An exposed β-strand poses a particular chemical problem: its backbone amides and carbonyls need hydrogen-bonding partners, while the side chains around it mix greasy and charged groups. The site here, on a FecR domain-containing protein from Alteromonas, consisted largely of strands, and the binder was a 77-residue miniprotein.

Target sequence: MTFLFSVSYLRALLKGVFAFTCLLLSFATNAHVVEETTAQVILRDGQVEIRMQTDRAHWVAAVGDSAAFLVGDIDSVMPKGLSIKAQDTFFASILKKQTVIRVNNLEQAIDGITVIENENSQKMTVVMYATHTLSKVESIGVSFPQSLGNIHSSFSKPQYRTIPAGSYRSVTLK

Starting binder sequence: STVEFRAPPDRPLLLVIQDVVTIDPDGEEREGVQAFALDTDGRVVEARGIPPDLLEQAVDVISPAERERLLAEVRAL

Predicted starting complex, target first:
Amino acid sequence: MTFLFSVSYLRALLKGVFAFTCLLLSFATNAHVVEETTAQVILRDGQVEIRMQTDRAHWVAAVGDSAAFLVGDIDSVMPKGLSIKAQDTFFASILKKQTVIRVNNLEQAIDGITVIENENSQKMTVVMYATHTLSKVESIGVSFPQSLGNIHSSFSKPQYRTIPAGSYRSVTLK
Amino acid sequence: STVEFRAPPDRPLLLVIQDVVTIDPDGEEREGVQAFALDTDGRVVEARGIPPDLLEQAVDVISPAERERLLAEVRAL
């Protein structure tokens, strides 16, 4: 009995050290994954909105590389030394040209694009939207330039409800 | 599973519910429901189905104009 506890404790400790080491190695690799991009695709009444968030340096490196231009993923290479505002204009241009939004398999024009950023922030937020006149949206498809790297996407349709004082609402989670 | 969002006896809440489909870079899809409640000051008082590090992004589904409008409706209850 006592030896089994001692052996089990040692095995658990060794497994914990190994898992922690693997986790640390993943974080070291994921230090480069801090450059990952998220995209929230939001279905609103008569509109699809896309909110993208990334580290600015990640996208600057991607669009400053002639390889992406040579394979046709972007239509121009970003010049060096641009101001933050000029970089934002360049990103908006690339995204407007190379992002495809489909609603019920019909391509929609990007009606608006805004880069939201603080000059003191390395985070960059881009908001794009497309309007549609469909009475029922059955599918949404979005395609981004491959050179911008991996994108974690979400698709959602928000619903709003009130909860009166002293009352409750039930929500079913899947 | 079913969860309840309860408002305090003296103030209402705004409940935001969304069906979410996430797609990772490998193309794996996951479905879920995200829900959170705002008080009349616009603070998140409860959230379900949302990883804590993603809560700020989840709240961004409400545009600033829509947030102001919806919270005004809640305050009028």
């Amino acid at each position: 009995m006592t030896f089994l506890f001692s052996v089990s404790y040692l095995r658990a400790l060794l497994k914990g050290v190994f898992a922690f080491t693997c986790l640390l190695l993943s974080f070291a690799t994921n230090a480069h994954v801090v450059e990952e991009t998220t995209a929230q695709v939001i279905l609103r009444d008569g509109q699809v909105e896309i909110r993208m968030q990334t580290d600015r340096a990640h996208w600057v490196a991607a669009v400053g590389d002639s390889a992406a231009f040579l394979v046709g993923d972007i239509d121009s290479v970003m010049p060096k030394g641009l101001s933050i505002k000029a970089q934002d204009t360049f990103f908006a241009s690339i995204l407007k040209k190379q992002t495809v939004i489909r609603v019920n398999n019909l391509e929609q024009a990007i009606d608006g694009i805004t880069v939201i950023e603080n000059e003191n922030s390395q985070k960059m937020t881009v908001v794009m939207y497309a309007t549609h006149t469909l009475s029922k949206v059955e599918s949404i498809g979005v395609s981004f330039p491959q050179s911008l790297g991996n994108i974690h996407s979400s698709f959602s349709k928000p619903q709003y409800r009130t909860i009166p004082a002293g009352s409750y609402r039930s929500v079913t989670l899947k | 599973s079913t969860v309840e969002f309860r408002a305090p006896p003296d103030r209402p809440l705004l409940l935001v519910i969304q069906d979410v489909v996430t797609i990772d870079p490998d193309g794996e899809e996951r479905e879920g429901v995200q829900a959170f409640a705002l008080d009349t000051d616009g603070r998140v008082v409860e959230a379900r189905g949302i990883p804590p590090d993603l809560l700020e992004q989840a709240v961004d589904v409400i545009s600033p104009a829509e947030r102001e409008r919806l919270l005004a409706e809640v305050r009028a209850l």

All structures and outcomes were computed, not measured, with each effect judged by comparing predicted interfaces. Every round introduced mutations into the baseline, the best binder so far.

## Round 1

With R11Q, V33T and D60N, the modelled interface improved, and this variant became the baseline. In the binder's third strand, threonine kept valine's packing against target L173 and added a hydrogen bond to the target's K174 backbone, a plausible benefit of its hydroxyl. Helix residue 60 still lay against target R51, and loop residue 11 only grazed target A165. Binder D19 also gained a salt bridge to target K174. No single mutation could be credited.

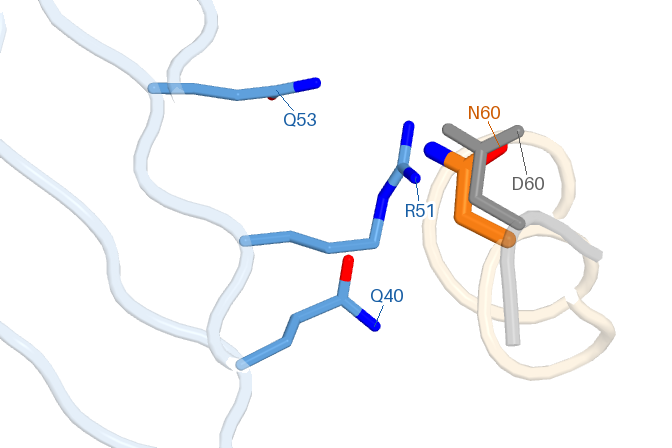
D60N near target Q40, R51 and Q53, with the old side chain gray, the new one orange and target residues blue. These views use one predicted model apiece and draw its polar contacts as dashes; the text goes by what most predictions agree on, which may be fewer bonds.

## Round 2

P8R, L15P and I62W made the modelled interface deteriorate sharply. In the binder's second strand, L15 had packed against target R161, I163, R169 and V171. Proline lost the last two, though it touched target T162, and its ring generally suits strands poorly. Loop residue 8 kept its backbone bond, while loop residue 62 remained marginal. The baseline stood.

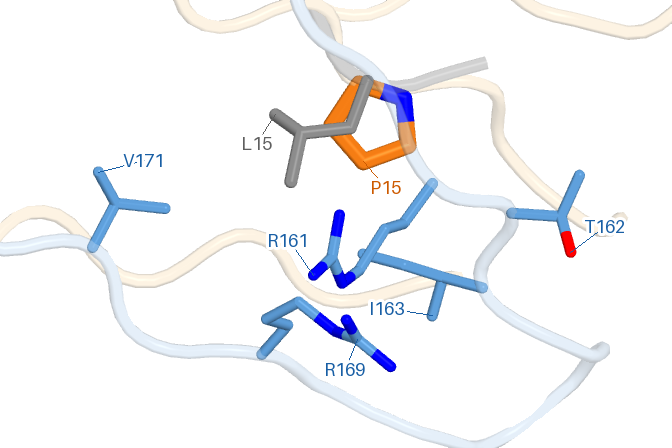
L15P with target R161, T162, I163, R169 and V171.

## Round 3

The modelled interface deteriorated with S1F, A7L and N60E, which were discarded. At the end of the binder's first strand, A7 had nestled against target I163 and A165 and made backbone bonds to G166 and S167. Leucine held no stable contact, suggesting too little room. New packing of binder F1 on target L173 and a salt bridge from binder E60 to target R51 did not compensate.

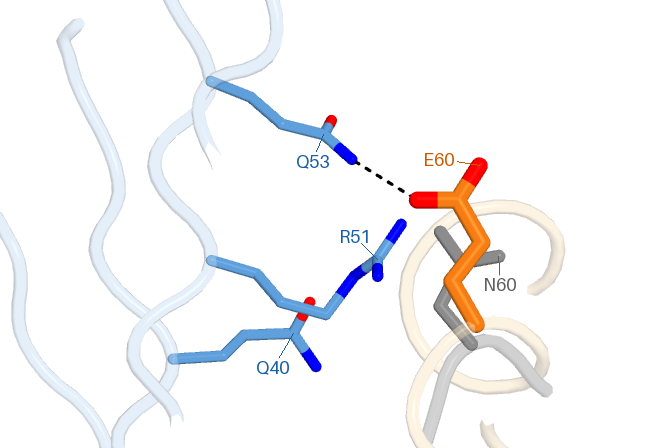
N60E with target Q40, R51 and Q53.

## Round 4

Introducing A7V, Q11P and L77Y caused a large deterioration in the modelled interface. Valine at position 7 touched target I163 and S167 but lost alanine's backbone bonds, again suggesting crowding. Binder L13 and L15 also lost packing. Proline 11 remained peripheral, and the terminal tyrosine added contact with target P164. None of the three was kept.

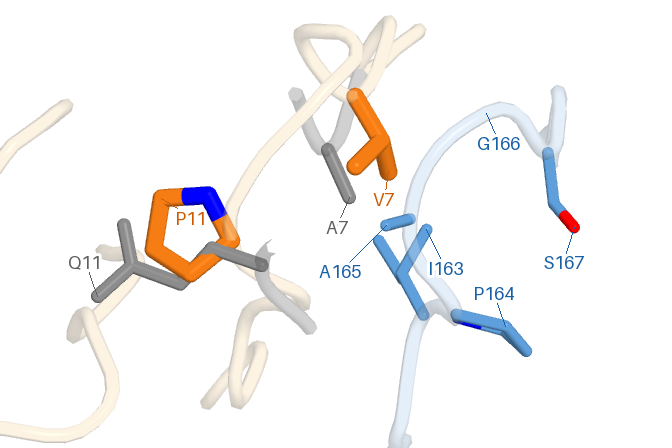
A7V and Q11P with target I163, P164, A165, G166 and S167.

## Round 5

After I23A, T33V and S63K, the modelled interface deteriorated, leaving the baseline in place. In the second strand, alanine 23 kept its backbone bond but exchanged packing on target F155 for target F3. Valine 33 gave up the hydrogen bond to target K174. Loop lysine 63 bonded to target Q47 but brought positive charge close to target R44, a likely repulsion.

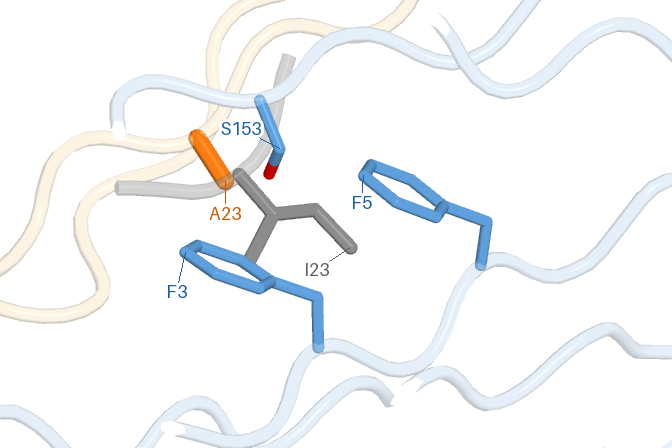
I23A with target F3, F5 and S153, the old binder laid onto the new pose.

## Round 6

F5L and V61M were tried next; the modelled interface deteriorated markedly, and both were dropped. First-strand residue 5 shifted its packing from target V171 to I163. In the first helix, methionine 61 retained target I42 but lost valine's contact with P158. Both replacements were hydrophobic, so shape probably mattered more than greasiness alone.

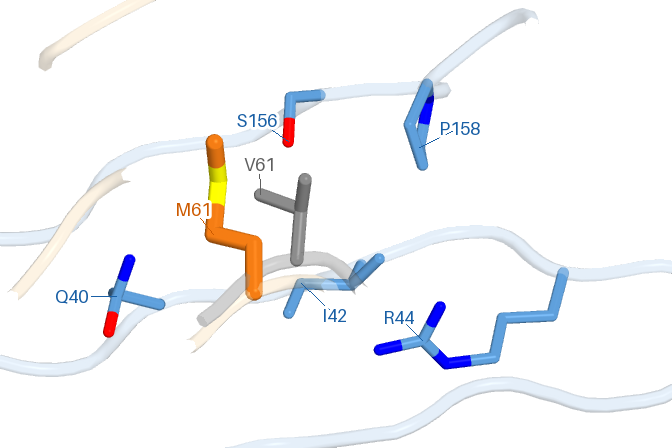
V61M with target Q40, I42, R44, S156 and P158.

## Round 7

V21M and L70W left the modelled interface essentially unchanged, and the baseline was retained. Second-strand residue 21 bonded to target F155 through its backbone, which methionine could do equally well. In the second helix, tryptophan 70 traded leucine's packing on target Y160 for a hydrogen bond to T162, while binder L77 lost contact with T162. Gains and losses may have cancelled.

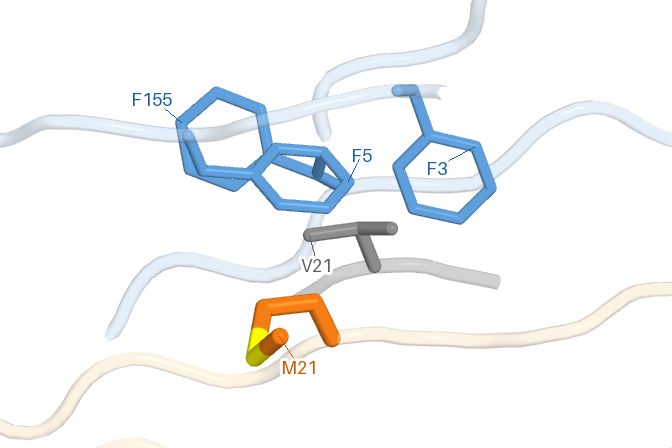
V21M with target F3, F5 and F155.

## Round 8

With Q11E and V21I, the modelled interface held steady. Glutamate, like glutamine, only brushed target A165, and isoleucine preserved the backbone bond to target F155. The pair was not adopted.

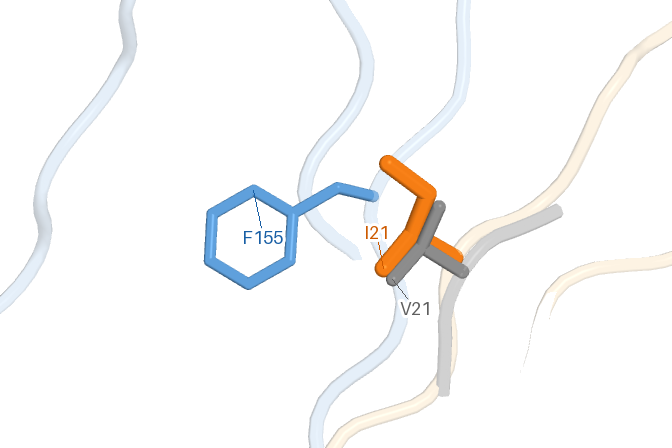
V21I with target F155.

## Round 9

V3Y and T33W led the modelled interface to deteriorate and were set aside. First-strand tyrosine 3 kept valine's contacts with target V171 and L173. Tryptophan 33 packed on target L173 and K174 but lacked threonine's hydrogen bond, and binder D19 lost its salt bridge. Two large rings may have crowded the target's C-terminus.

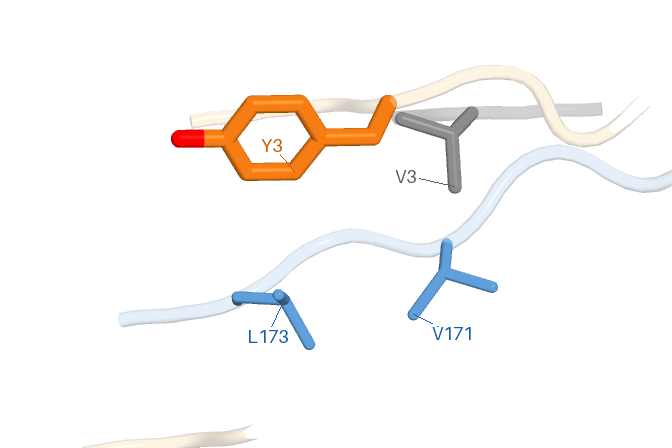
V3Y with target V171 and L173.

## Round 10

The modelled interface deteriorated when S1V and R48L were introduced, so the baseline stayed. Residue 1 kept its backbone bond to target L173, and fourth-strand leucine 48 packed against that residue, which arginine had scarcely reached. However, binder L15 lost target R169 and V171, and binder D19 lost its salt bridge. The added hydrophobic contact apparently came at a cost elsewhere.

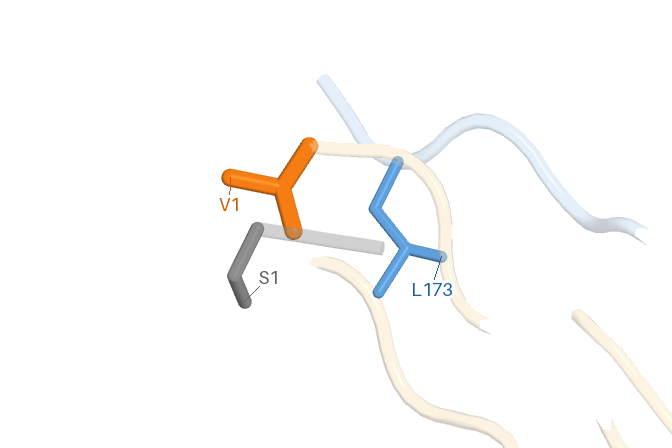
S1V with target L173.

## Round 11

A7Y, L13M and L15N brought a steep deterioration of the modelled interface and were rejected. Tyrosine 7, like leucine earlier, found no lasting contact. In the second strand, methionine 13 lost its packing on target I163, while asparagine 15 packed only on I163. Both kept their backbone bonds, suggesting that strand pairing was insufficient without nonpolar side chains fitted alongside it.

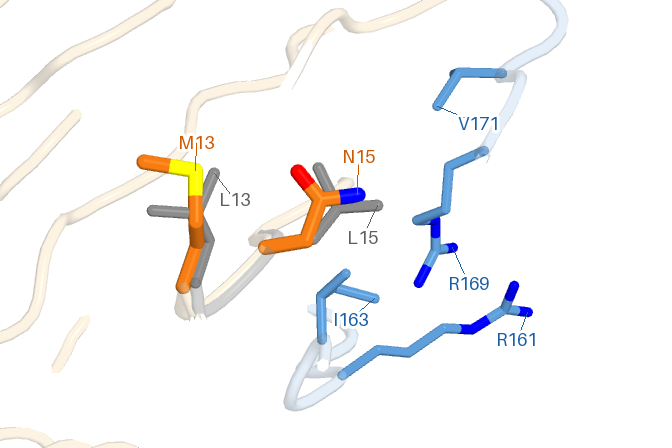
L15N and L13M with target R161, I163, R169 and V171.

## Round 12

S1E and D10G made no appreciable difference to the modelled interface and were not carried forward. Glutamate 1 maintained the backbone bond to target L173, and loop residue 10 stayed at the fringe of target A165. Neither original side chain had held a firm contact, which probably explained the tolerance.

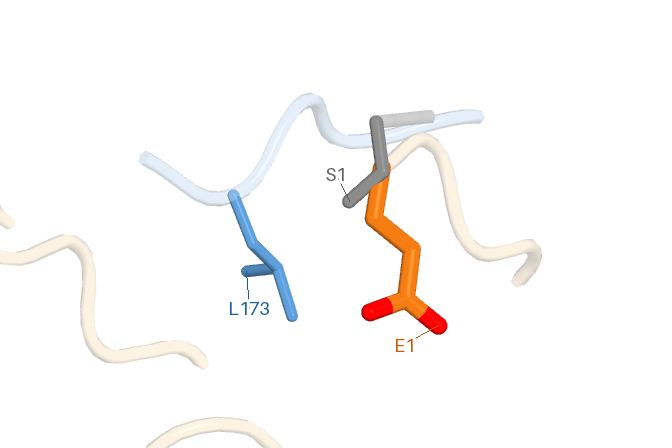
S1E with target L173.

## Round 13

With V3F and V61L, the modelled interface deteriorated severely, and the baseline remained. Phenylalanine 3 preserved valine's contacts. Leucine 61 reached target Q40 but, like methionine before it, lost P158. Binder Q18 also lost its hydrogen bond to target S156, and binder N60 its packing on target R51. A longer side chain at 61 may have unsettled the helix's fit.

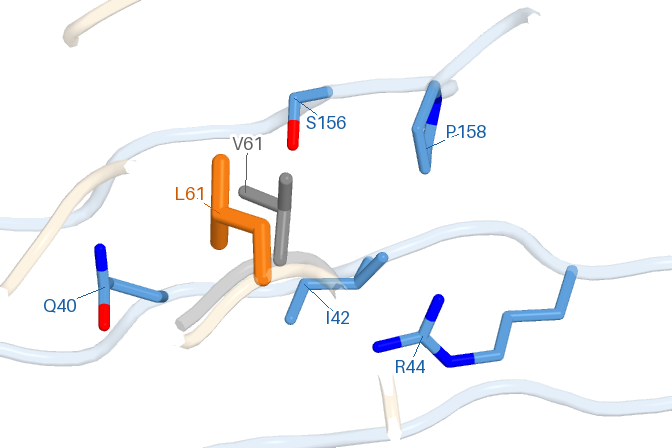
V61L with target Q40, I42, R44, S156 and P158.

## Round 14

Q11K and V21I improved the modelled interface, giving a new baseline. Lysine barely reached target A165, and isoleucine kept the backbone bond to target F155. Round 8 had differed only in having glutamate at 11, so lysine was preferred to glutamate in this background. The contacts did not explain why.

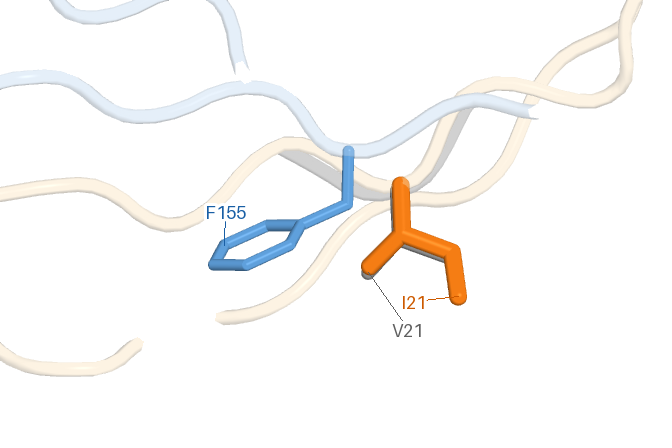
V21I with target F155.

## Round 15

Under P9Q, I17R and D24A, the modelled interface deteriorated, and the baseline was kept. Second-strand arginine 17 retained isoleucine's contacts and added a hydrogen bond to target Q159, but its charge may have been unwelcome beside nonpolar target V171. Loop residue 9 stayed marginal, strand residue 24 lost its faint contacts, and binder A7 lost its backbone bond to target G166.

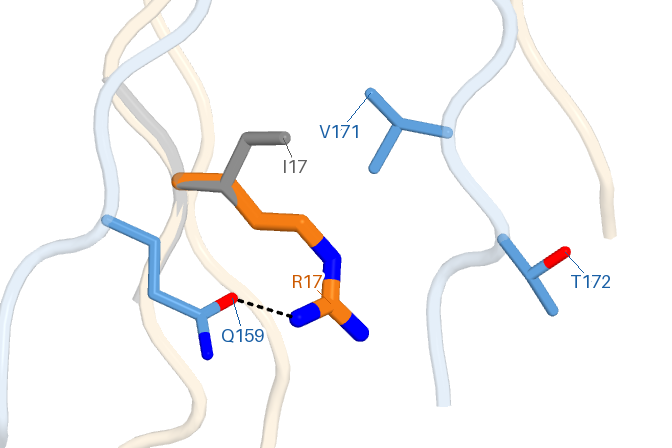
I17R with target Q159, V171 and T172, the old binder laid onto the new pose.

## Round 16

Combining V3F, Q57P and N60D made the modelled interface deteriorate, so none was retained. Phenylalanine 3 no longer packed on target L173. In the first helix, proline 57 lost glutamine's packing and backbone bond with target Q40. Aspartate 60 lost a backbone bond to target R44 and hardly touched R51, despite their opposite charges.

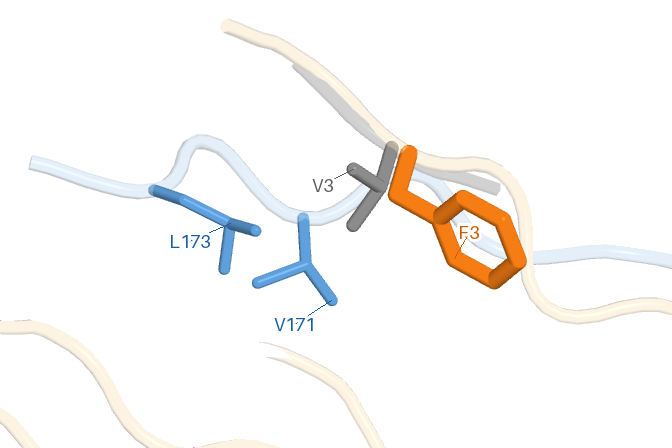
V3F with target V171 and L173.

## Round 17

K11Q, Q57P and V59L left the modelled interface much as it was, and the baseline stood. Proline 57 lost the packing on target Q40 but this time kept the backbone bond. Helix residue 59 made no stable target contact as valine or leucine. Removing lysine 11 had no evident cost in this combination, a reason for caution about its importance.

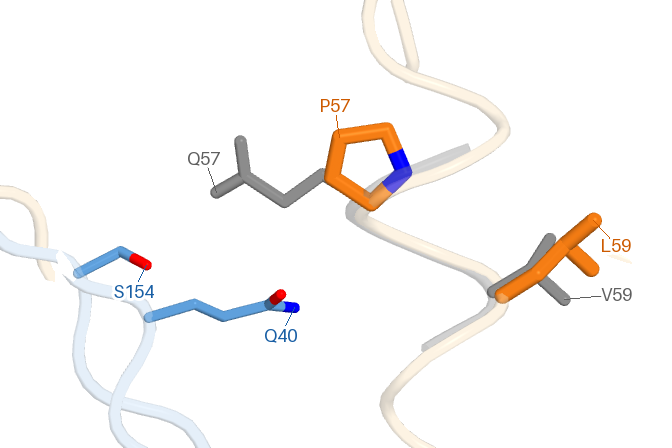
Q57P and V59L with target Q40 and S154.

## The resulting design

The best design came from round 14. It carried R11K, V21I, V33T and D60N, and its confidently predicted interface improved on the starting one.

Final binder sequence: STVEFRAPPDKPLLLVIQDVITIDPDGEEREGTQAFALDTDGRVVEARGIPPDLLEQAVNVISPAERERLLAEVRAL

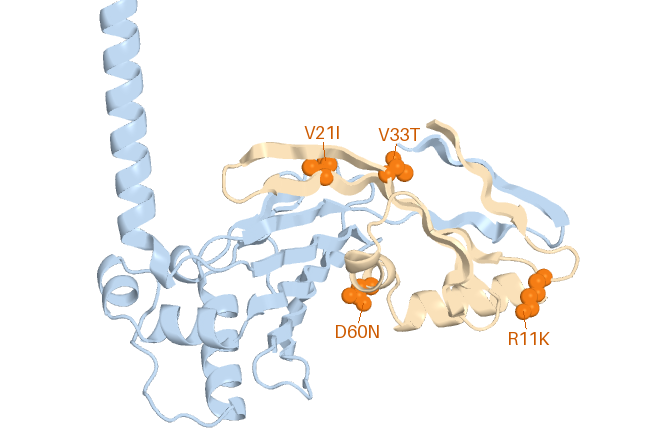
The whole final complex, with the target pale blue, the binder pale orange and side chains that differ from the start as orange spheres.

The predictions favored a binder whose first two strands paired with the target's backbone, along G166 to L173 and S153 to I163. On those binder strands, they favored a small alanine at 7, valine at 3, and nonpolar F5, L13, L15 and I17 over target I163 and V171, with I23 against target F155. Binder T33 offered both packing and a hydrogen bond at the target's C-terminus. On the helical side, compact binder V61 fitted target I42 and P158, neutral N60 lay against target R51, and E66 paired with target R44. Binder position 21, working through its backbone, accepted several hydrophobic side chains.

The predictions disfavored variants with larger residues at binder positions 7 or 61, aromatics at 3, proline or asparagine at 15, or positive charge at 17 or 63. Because mutations always came in groups, these preferences remained inferences, strongest where different replacements at one position fared alike.